The site on this target mixes hard-to-pair neighbors: exposed aromatic and greasy side chains, acidic and basic residues close together, and glycine-rich loops that offer little but backbone. A binder must cover the greasy parts without stranding charges or crowding the loops. The target is a DUF5615 domain-containing protein from Bacteria division WOR-3, and the binder is an antibody Fv. Structures and binding changes alike are a computational model's predictions, not observations.

Target: MKINIGYLEGTDPLILSRCAALGINTIPLSNGWDNHGKYIGLLSKTDNVSLVIAYLHKLIAPPEMETKPGDFLNACKIHRIPVLVICHEKMIAQAKKKLSGVKAKLYWVTPATFFDTVMKILKMK

Starting design, heavy-chain then light-chain: VH: DVKLVESGGGLVKLGGSLKLSCAASGFTLNHYKMSWVRQTPEKRLELVAVILPLGVGKYYPDTVKGRFTISRDNAQNTLYLQMSSLKSEDTALYYCARTEGYEKPALDYWGQGTTLTVSS VL: DVVMTQTPLSLPVSLGDQASISCRSSQSVLGDNGDNYLHWYLQKPGQSPKLLIYKASNRASGVPDRFSGSGSGTDFTLKISRVEAEDLGVYFCSQDKDGRPTFGGGTKLEIK

Predicted complex (target, then binder):
């Protein structure tokens, strides 16, 4: 059985190739303003996405967009899809403030802690 | 069948206001990224406004920001463009257009357009 | 903003000729998923634009195989192997890598 992880644009290719080496499918998603993949707000159970990964800056709208982070991630809340937010440790406090309206389950990771957290969430050996 | 029909264009004086409509059929408007694109008298195409799926975000280029508002009515399956403080540079043929999604991330359906003429 | 430059501005042809239209972007439109977010539209006289090619090389539904698109990154080409009367009009390239489409100035394909 294949496990599906959604990823936003700009995700480090090394992260994606390590997922592929573990037999994990990676599915491109869009944050709404790009066309990278399926819009994250339209995710449903039929998409069979177990986890979403994104760099913090892809969850914060560009200054010219009129949107809020909680609106992006409402589908993840509804369908209980956890979101791994990749950012530098020094930025986590600011990032939590910027994402304070988000009701989806968020995990905060650095590149160094990313894979351990993925394995834990997906319950993989 | 996917169909988009714009209406509401006309002749408006400088500084005036006008609301354009785009009636959608054959798909659920709320599930798609929708755009207003205008074609100037010189035939150039310019993005005017974007509304994201589920209405979670909107975008306006600086040329219209603060003067134009994109919105939609999900019950009537209709997209709107409210325009105010109109300038002569706003004279154009206005299209509504749909982005199908990530498989075809282009403007896959366009309406016939509605003309706005701004006069002094 | 990503500036799209098309050449030529006007392309006179005879029916049956090959035609080639160039589009250059000021920034790469290649996404990390391997797709080029470059599209071609045809606006026939008196009509609205219609999607012709998406993601550089994919023909939209109903588009004849005499149309082909190629290129990657910043340089793209649309080719028509044998021009027919129904192909006449203005061709626009467009990019939307960041979800904010910008358009080339158009190329008018017309009879000599």
């Amino acid at each position: 059985m294949k496990i599906n992880i959604g990823y936003l644009e700009g995700t480090d290719p090394l992260i994606l190739s390590r997922c592929a080496a573990l037999g994990i499918n990676t599915i491109p998603l869009s944050n709404g303003w790009d066309n990278h993949g399926k819009y994250i707000g339209l995710l449903s159970k039929t998409d069979n996405v177990s986890l979403v990964i994104a760099y913090l800056h892809k969850l914060i709208a560009p200054p010219e967009m009129e949107t809020k982070p909680g609106d992006f991630l409402n589908a993840c809340k509804i369908h209980r899809i956890p979101v791994l937010v990749i950012c530098h440790e020094k930025m986590i406090a600011q990032a939590k403030k910027k994402l304070s309206g988000v009701k989806a389950k968020l995990y905060w990771v650095t590149p160094a802690t990313f894979f351990d957290t993925v394995m834990k969430i997906l319950k993989m050996k | 069948d996917v169909k988009l029909v714009e209406s509401g264009g006309g002749l408006v004086k400088l500084g005036g206001s006008l609301k354009l409509s785009c009636a959608a059929s054959g798909f659920t408007l709320n599930h798609y990224k929708m755009s207003w694109v205008r074609q100037t008298p010189e035939k150039r195409l310019e993005l005017v406004a974007v509304i994201l799926p589920l209405g979670v975000g909107k975008y306006y280029p600086d040329t219209v920001k603060g003067r134009f508002t994109i919105s939609r009515d999900n019950a009537q399956n209709t997209l709107y463009l409210q325009m105010s403080s109109l300038k002569s540079e706003d004279t154009a043929l206005y299209y509504c257009a749909r982005t199908e999604g990530y498989e075809k991330p282009a403007l896959d359906y366009w309406g016939q357009g509605t003309t706005l003429t701004v006069s002094s | 903003d990503v500036v799209m430059t098309q050449t030529p501005l006007s392309l006179p042809v005879s029916l049956g000729d090959q035609a080639s239209i160039s589009c250059r972007s000021s920034q790469s439109v290649l996404g990390d998923n391997g797709d080029n977010y470059l599209h071609w539209y045809l606006q026939k006289p008196g009509q609205s634009p219609k999607l012709l090619i998406y993601k550089a090389s994919n023909r939209a539904s109903g588009v004849p195989d005499r149309f082909s698109g190629s290129g990657s990154g910043t340089d793209f080409t649309l080719k028509i192997s044998r021009v027919e009367a129904e192909d006449l009009g203005v061709y626009f390239c467009s990019q939307d890598k960041d979800g904010r489409p910008t358009f080339g100035g158009g190329t008018k394909l017309e009879i000599k």

Residues are counted sequentially along each chain. The starting design is the first incumbent; each mutant is compared with the incumbent of its moment and replaces it only if predicted to bind better.

## Trial 1: heavy-chain 105 and light-chain 100

Problem: Heavy-chain Pro105 is in CDR-H3 and light-chain Arg100 in CDR-L3. What happens with heavy-chain p.Pro105Leu/light-chain p.Arg100Tyr?

Solution: Computed binding goes down, and the incumbent stays. Before the changes, Pro105 packs against target Asn35 and Arg100 forms a salt bridge with target Glu64. The mutant's contacts are not modelled reliably enough to describe. Tyrosine has no positive charge to offer Glu64, which may contribute.

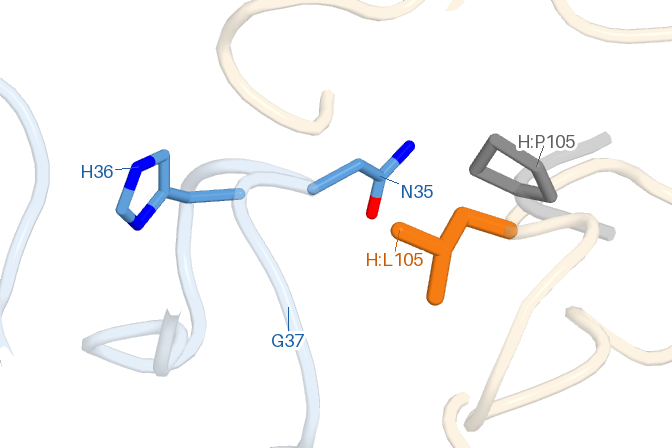
Heavy-chain p.Pro105Leu near target Asn35, His36 and Gly37, with the old side chain gray, the new one orange and the target's residues blue. Each close-up shows one of several predicted models, with close polar atoms joined by dashes; the description keeps to bonds found in a majority of the models.

## Trial 2: light-chain 98 and 99

Problem: These CDR-L3 neighbors face target Trp33. How does the complex respond to light-chain p.Asp98Asn/p.Gly99Tyr?

Solution: The pair is predicted to stabilize the complex, and this mutant becomes the incumbent. Position 98 makes only slight contact before and after. Position 99 keeps its backbone-to-backbone hydrogen bond with target Trp33, while the new tyrosine also packs on target Trp33, Pro62, Glu64 and Met65 and hydrogen-bonds to Glu64. A large aromatic side chain plausibly suits this mixed surface better than bare glycine.

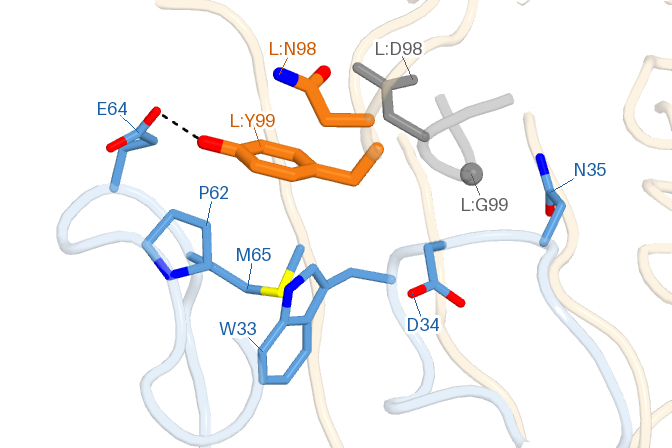
Light-chain p.Gly99Tyr and p.Asp98Asn beside target Trp33, Glu64 and Met65.

## Trial 3: heavy-chain 102 and light-chain 32

Problem: Heavy-chain Tyr102 is in CDR-H3; light-chain Asp32, in CDR-L1, sits near the like charge of target Glu9. What do heavy-chain p.Tyr102His/light-chain p.Asp32Asn do?

Solution: Computed binding hardly moves, so the incumbent stays. His102 keeps the packing on target Gly37 and Lys38 and adds a side-chain hydrogen bond to the Lys38 backbone. Asp32 packs on target Gly10; Asn32 also packs on Glu9, bonds to it through its own backbone, and reaches the backbone of Gly10 and Thr11 with its side chain. The contacts do not explain why these additions bring no predicted gain.

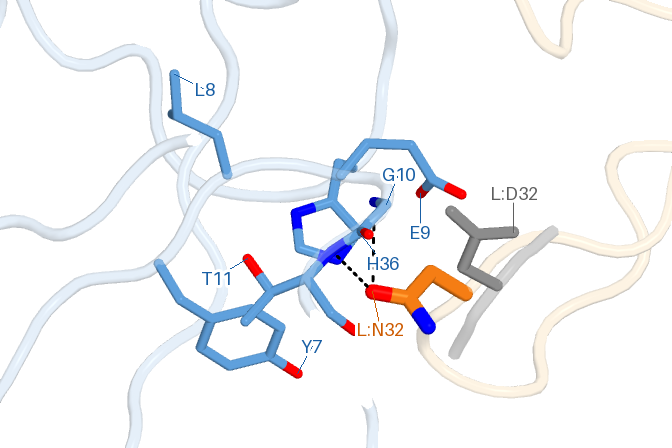
Light-chain p.Asp32Asn near target Glu9, Gly10 and Thr11, with the old binder laid onto the new pose.

## Trial 4: heavy-chain 33 and light-chain 32

Problem: Heavy-chain Lys33, in CDR-H1, hydrogen-bonds to target Asn35. What follows from heavy-chain p.Lys33Asn/light-chain p.Asp32Tyr?

Solution: No real change is predicted, and the incumbent is kept. Asn33 loses that hydrogen bond and only grazes target Gly32. Tyr32 packs on target Glu9 and Gly10, where Asp32 packs on Gly10 alone. Elsewhere, light-chain Lys97 gains a backbone pairing with target Asn35, while light-chain Tyr99 loses its own with target Trp33. Gains and losses may simply cancel.

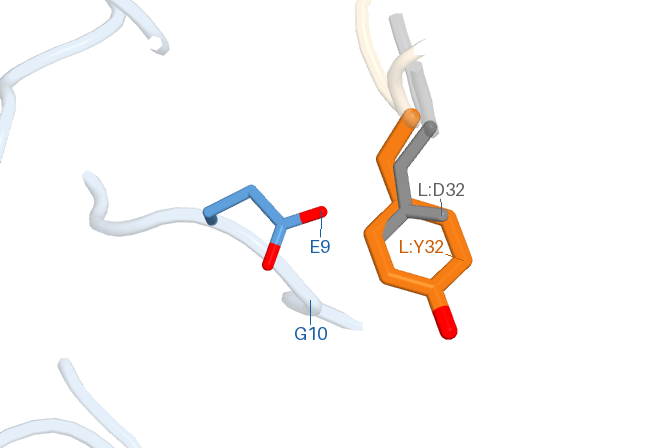
Light-chain p.Asp32Tyr near target Glu9 and Gly10, with the old binder laid onto the new pose.

## Trial 5: heavy-chain 57 and 102

Problem: Heavy-chain Gly57, in CDR-H2, has no side chain to reach the target. Is there room for heavy-chain p.Gly57Phe/p.Tyr102Ser?

Solution: The mutant is predicted to destabilize the complex, so the incumbent remains. Phe57 packs on target Trp33, Tyr39, Met65, Thr67 and Phe72, where glycine makes only passing contact. Ser102 keeps target Gly37 but loses Lys38. The added packing does not explain the fall; bulk at a glycine position may cost more than it returns.

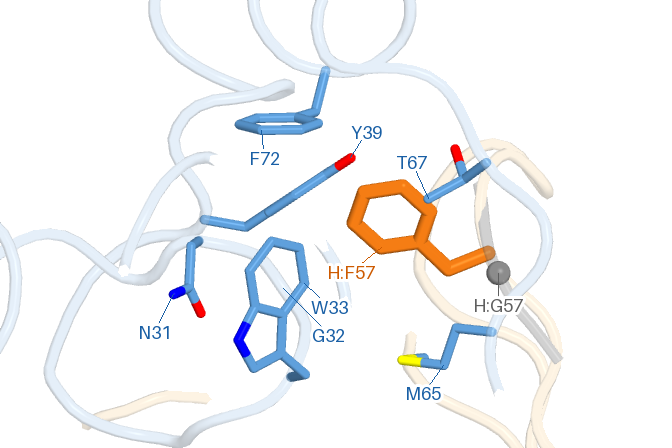
Heavy-chain p.Gly57Phe among target Trp33, Tyr39, Met65 and Phe72.

## Trial 6: heavy-chain 53 and 102

Problem: Heavy-chain Pro53, in CDR-H2, packs on target Tyr39. How does computed binding respond to heavy-chain p.Pro53Glu/p.Tyr102Thr?

Solution: It goes up, and this mutant is the new incumbent. Glu53 keeps target Tyr39 and adds Leu42, while Thr102 gives up most of the tyrosine's contact with target Gly37 and Lys38. Heavy-chain Lys33 now also hydrogen-bonds to the backbone of target Gly32 and Asp34. Glutamate's longer side chain may help it cover more surface, but the pair was tested together, so neither change earns sole credit.

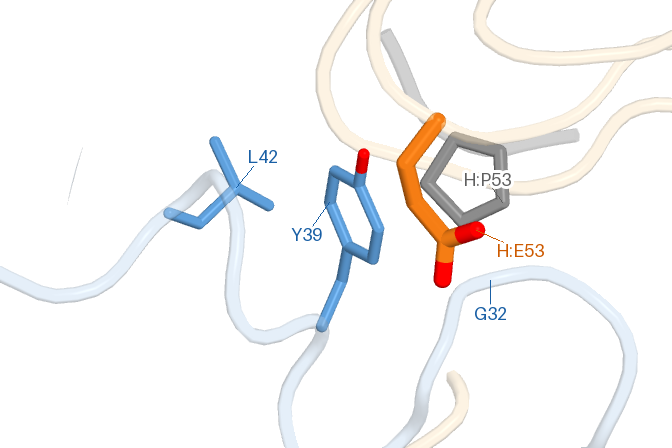
Heavy-chain p.Pro53Glu near target Tyr39 and Leu42.

## Trial 7: heavy-chain 31 and 99

Problem: Heavy-chain His31, in CDR-H1, packs on target Leu42; heavy-chain Thr99, in CDR-H3, lies close to target Asn35. What do heavy-chain p.His31Phe/p.Thr99Gln do?

Solution: Computed binding drops, and the incumbent holds. Phe31 makes less of target Leu42 than histidine does, despite being greasier. Gln99 gains a hydrogen bond to target Asn35, but heavy-chain Lys33 loses its own to the same residue. Heavy-chain Leu54 also loses its packing on target Gly41 and a backbone hydrogen bond to Lys68. The new polar contact may merely replace an old one.

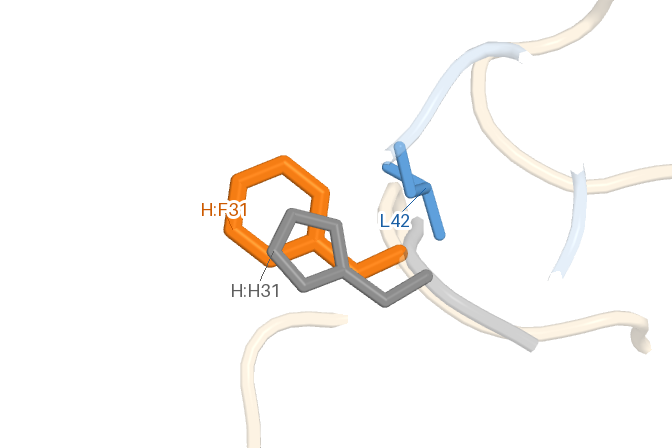
Heavy-chain p.His31Phe beside target Leu42.

## Trial 8: heavy-chain 33 and light-chain 98

Problem: In the incumbent, heavy-chain Lys33 hydrogen-bonds to target Asn35 and to the backbone of target Gly32 and Asp34. Can heavy-chain p.Lys33His/light-chain p.Asn98Gln stand in?

Solution: The complex is predicted to be strongly destabilized; the incumbent stays. His33 loses all those hydrogen bonds and just grazes target Gly32. Gln98 trades a backbone hydrogen bond to target Asn35 for a bond to Asp34. Heavy-chain Leu52 and light-chain Tyr99 also lose contacts with target Trp33. Histidine's shorter side chain may fail to replace lysine's reach.

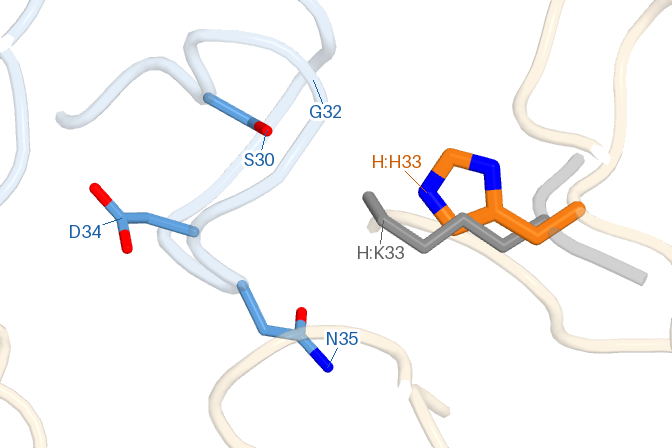
Heavy-chain p.Lys33His near target Gly32, Asp34 and Asn35.

## Trial 9: light-chain 32 and 100

Problem: Light-chain Arg100 now makes only slight contact with target Glu64, and Asp32 still sits near target Glu9. What is the effect of light-chain p.Asp32Tyr/p.Arg100Asn?

Solution: Computed binding stays about level, and the incumbent is retained. Tyr32 loses the side-chain hydrogen bonds to the backbone of target Gly10 and Thr11 but gains a backbone hydrogen bond to Glu9. Asn100 has no steady contact. Light-chain Asn33 and Tyr37 lose hydrogen bonds to the backbone of target His36 and Asn35. Removing a negative charge near Glu9 may offset some of this.

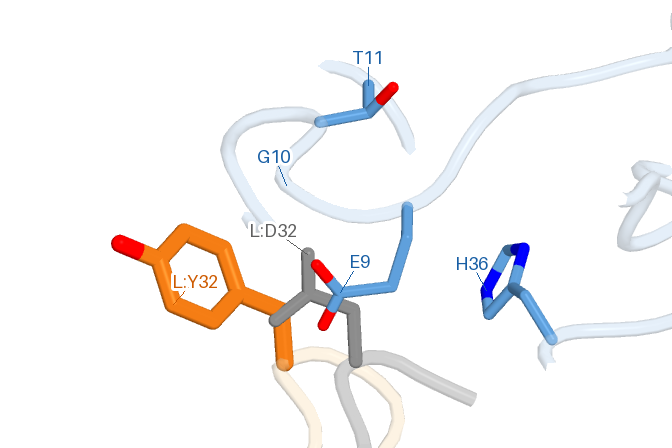
Light-chain p.Asp32Tyr near target Glu9, Gly10 and Thr11.

## Trial 10: heavy-chain 52 and light-chain 97

Problem: Heavy-chain Leu52, in CDR-H2, packs on target Gly32, Trp33 and Met65. What becomes of binding with heavy-chain p.Leu52Thr/light-chain p.Lys97His?

Solution: The mutant is predicted to bind less well, leaving the incumbent in place. Thr52 keeps only target Met65. In CDR-L3, His97 gains a hydrogen bond to target Glu9 and a backbone pairing with Asn35, yet these do not rescue the prediction. Threonine is smaller and more polar than leucine, a likely handicap beside Trp33.

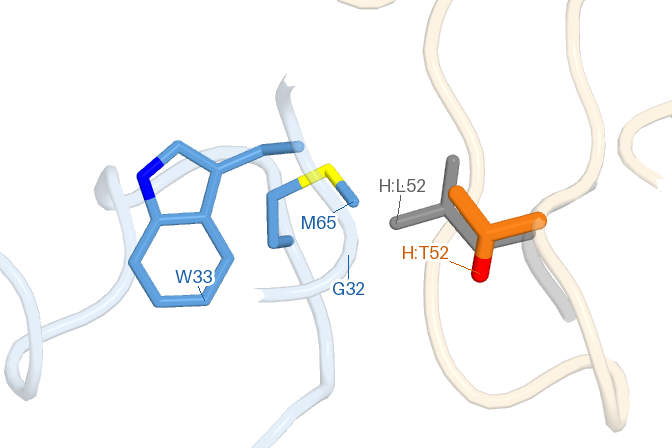
Heavy-chain p.Leu52Thr near target Gly32, Trp33 and Met65.

## Trial 11: heavy-chain 59 and 99

Problem: Heavy-chain Tyr59, in CDR-H2, packs on target Glu64. How do heavy-chain p.Tyr59Asn/p.Thr99Lys fare?

Solution: Computed binding falls steeply, and the incumbent survives. Asn59 packs on target Met65 instead of Glu64, while Lys99 gains packing on target Asn35. Heavy-chain Lys33 loses its hydrogen bond to target Asn35, and heavy-chain Leu54 and Val56 lose backbone bonds to target Lys68. Asparagine lacks tyrosine's broad aromatic surface, which may matter here.

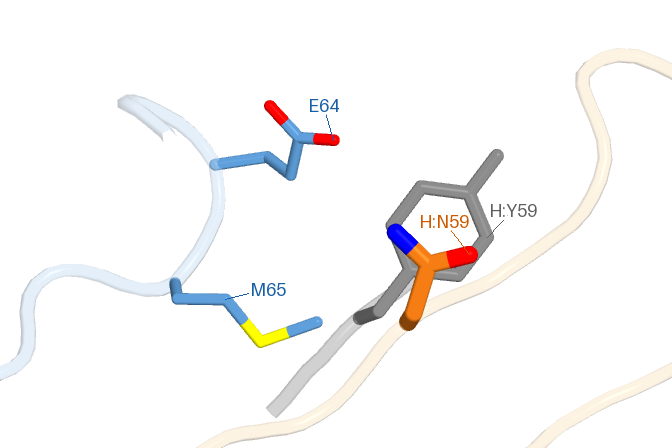
Heavy-chain p.Tyr59Asn near target Glu64 and Met65.

## Trial 12: heavy-chain 102 and light-chain 37

Problem: Light-chain Tyr37, in CDR-L1, packs on target Asn35 and hydrogen-bonds to its backbone. What if heavy-chain p.Thr102Ser/light-chain p.Tyr37Ser are made?

Solution: The changes are predicted to destabilize the complex, so the incumbent stands. Ser37 loses steady contact with the target altogether. Ser102 packs on target Gly37, where Thr102 only brushes Lys38. Serine is probably too small to do tyrosine's work at position 37.

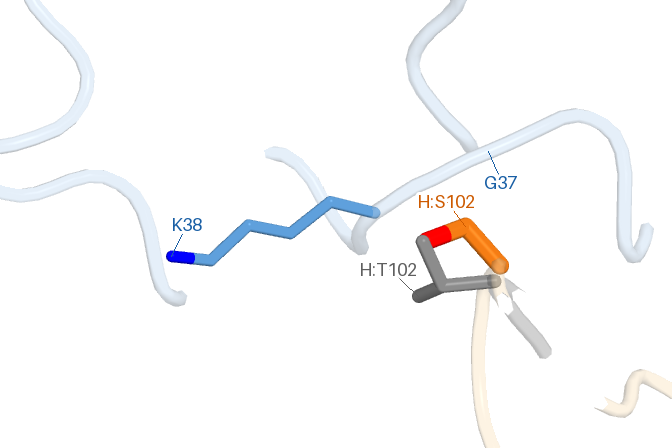
Heavy-chain p.Thr102Ser near target Gly37 and Lys38.

## Trial 13: heavy-chain 53 and 54

Problem: Heavy-chain Glu53 and Leu54 together cover target Tyr39 and Leu42. What do heavy-chain p.Glu53Val/p.Leu54Ser do to that patch?

Solution: A large drop in computed binding follows, and the incumbent is unchanged. Val53 keeps target Tyr39 but loses Leu42. Ser54 gives up firm packing on target Tyr39, Gly41 and Leu42, plus a backbone hydrogen bond to Lys68. Heavy-chain Lys33 also loses its bonds to the backbone of target Gly32 and Asp34. Small, polar serine likely covers this greasy patch poorly.

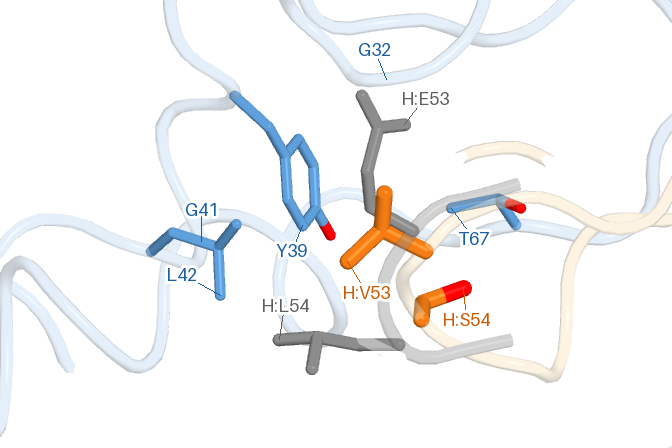
Heavy-chain p.Leu54Ser and p.Glu53Val near target Tyr39, Gly41 and Leu42.

## Trial 14: heavy-chain 33 and light-chain 100

Problem: Both positions carry a positive charge. What happens with heavy-chain p.Lys33Thr/light-chain p.Arg100Leu?

Solution: The mutant is predicted to bind far less well; the incumbent stays. Lys33 starts with hydrogen bonds to target Asn35 and the backbone of Gly32 and Asp34, whereas Arg100 makes only slight contact with target Glu64. The mutant's own contacts cannot be modelled with confidence. Threonine is shorter than lysine and uncharged, so it may not replace those bonds.

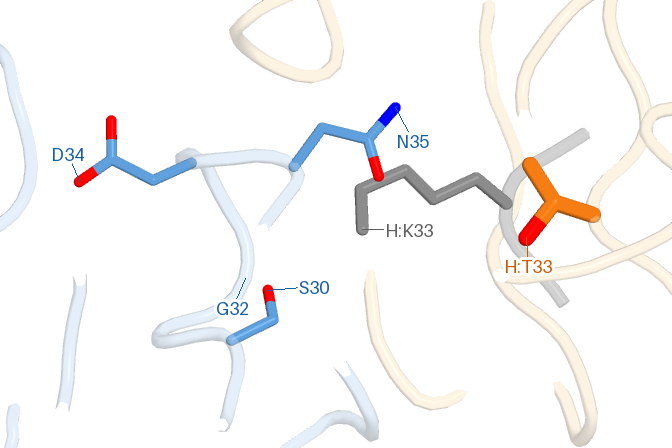
Heavy-chain p.Lys33Thr near target Gly32, Asp34 and Asn35.

## Trial 15: heavy-chain 57 and light-chain 32

Problem: Can a branched side chain fit at heavy-chain 57? The mutant carries heavy-chain p.Gly57Ile/light-chain p.Asp32Asn.

Solution: Computed binding goes down, and the incumbent is kept. Ile57 packs on target Trp33, Met65 and Thr67, and Asn32 keeps its hydrogen bonds to the backbone of target Gly10 and Thr11 while adding a backbone bond to Glu9. Yet heavy-chain His31 loses its packing on target Leu42, and heavy-chain Lys33 loses its bonds to the backbone of Gly32 and Asp34. Bulk at position 57 may disturb its neighbors.

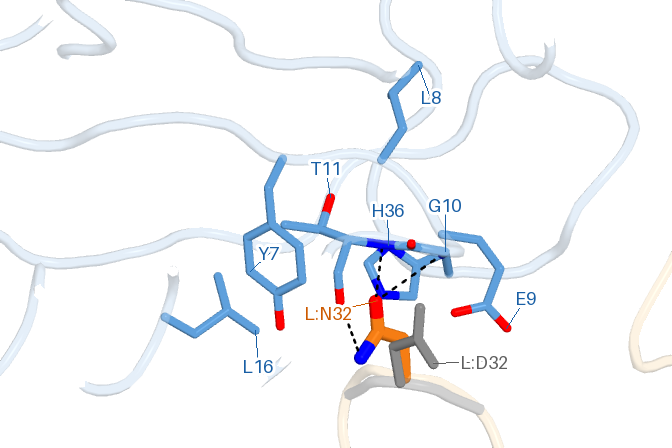
Light-chain p.Asp32Asn near target Glu9, Gly10, Thr11 and His36.

## Trial 16: heavy-chain 105 and light-chain 96

Problem: Heavy-chain Pro105 packs on target Asn35, and light-chain Asp96, in CDR-L3, bonds to it through its backbone. What do heavy-chain p.Pro105Gly/light-chain p.Asp96Asn change?

Solution: They are predicted to stabilize the complex, and the mutant becomes the incumbent. Gly105 barely meets target Asn35, while Asn96 keeps the backbone hydrogen bond. Heavy-chain Gly101 gains a backbone pairing with target Lys38, and heavy-chain Tyr59 gains packing on target Met65. Heavy-chain Lys33 loses its bond to Asn35 but keeps those to the Gly32 and Asp34 backbone. Glycine's small size may let the CDR-H3 loop settle better, though the pair is not separated.

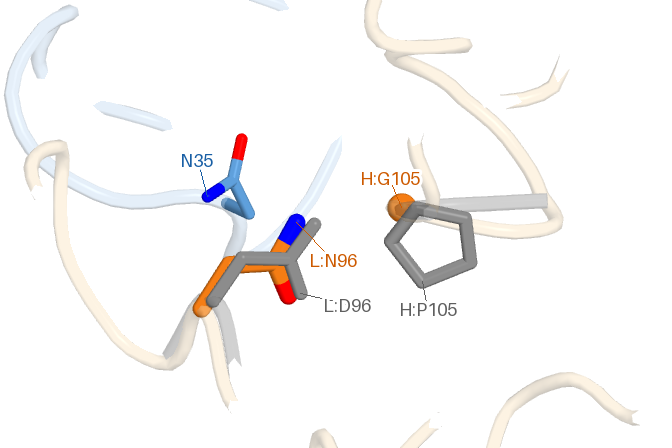
Light-chain p.Asp96Asn and heavy-chain p.Pro105Gly near target Asn35.

## Trial 17: light-chain 37 and 99

Problem: Both positions hold tyrosine. How does the complex take light-chain p.Tyr37Trp/p.Tyr99Ile?

Solution: Computed binding drops sharply, and the incumbent stays. Trp37 packs on target Asn35 and His36 just as Tyr37 does. Ile99 keeps the backbone pairing with target Trp33 and the packing on Trp33 and Met65, but loses Pro62 and both contacts with Glu64, including the hydrogen bond. Isoleucine has neither an aromatic ring nor a polar group to offer there.

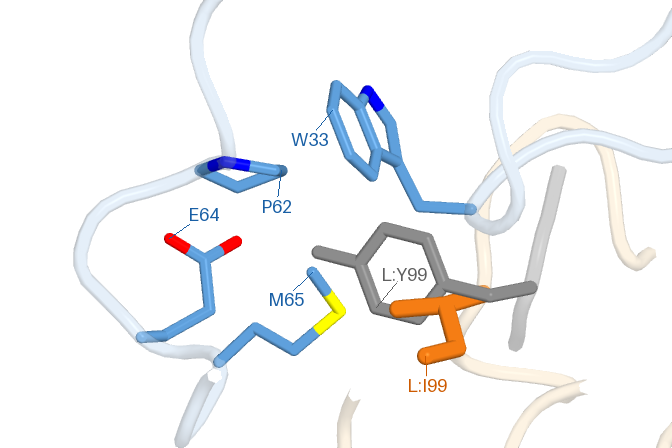
Light-chain p.Tyr99Ile near target Trp33, Pro62, Glu64 and Met65.

## The overall best

The best design is the mutant from trial 16, predicted to bind far better than the starting design. It carries heavy-chain p.Pro53Glu/p.Tyr102Thr/p.Pro105Gly and light-chain p.Asp96Asn/p.Asp98Asn/p.Gly99Tyr.

Final design, heavy-chain then light-chain: VH: DVKLVESGGGLVKLGGSLKLSCAASGFTLNHYKMSWVRQTPEKRLELVAVILELGVGKYYPDTVKGRFTISRDNAQNTLYLQMSSLKSEDTALYYCARTEGTEKGALDYWGQGTTLTVSS VL: DVVMTQTPLSLPVSLGDQASISCRSSQSVLGDNGDNYLHWYLQKPGQSPKLLIYKASNRASGVPDRFSGSGSGTDFTLKISRVEAEDLGVYFCSQNKNYRPTFGGGTKLEIK

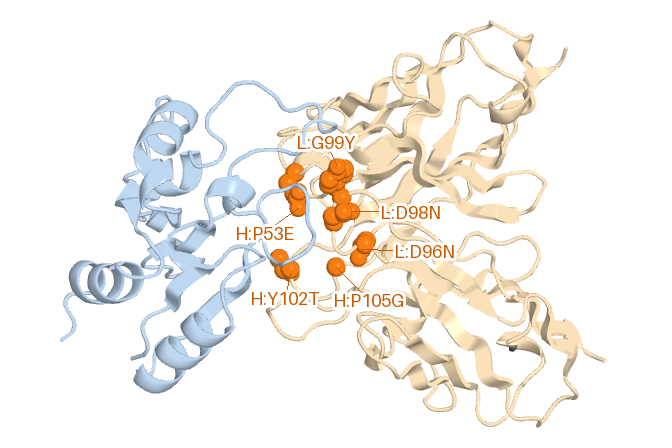
The whole final complex, with the target pale blue, the binder pale orange and the side chains that differ from the start shown as orange spheres.

## What this target wants from a binder

Most trials pair two changes, so these lessons are what the predictions favor, not proof for single residues.

Around target Trp33, Glu64 and Met65, the predictions favor tyrosine at light-chain 99, which packs and hydrogen-bonds at once, supported by leucine at heavy-chain 52 and tyrosine at heavy-chain 59. Over target Tyr39 and Leu42, they favor leucine at heavy-chain 54 beside glutamate at 53. Near target Asn35, an aromatic side chain at light-chain 37 looks useful.

Lysine at heavy-chain 33 seems valuable once it bonds to the backbone of target Gly32 and Asp34: histidine and threonine both coincide with large predicted losses, although asparagine made no difference in an earlier incumbent. Light-chain 32 is tolerant, since neither asparagine nor tyrosine brings a clear gain.

Avoid bulk at heavy-chain 57, where phenylalanine and isoleucine both accompany weaker predicted binding despite added packing. At heavy-chain 105, glycine appears in a favored pair and leucine in a disfavored one. Above all, avoid small or polar replacements for the greasy and aromatic residues at the core, and do not count new contacts as a gain without checking what they displace.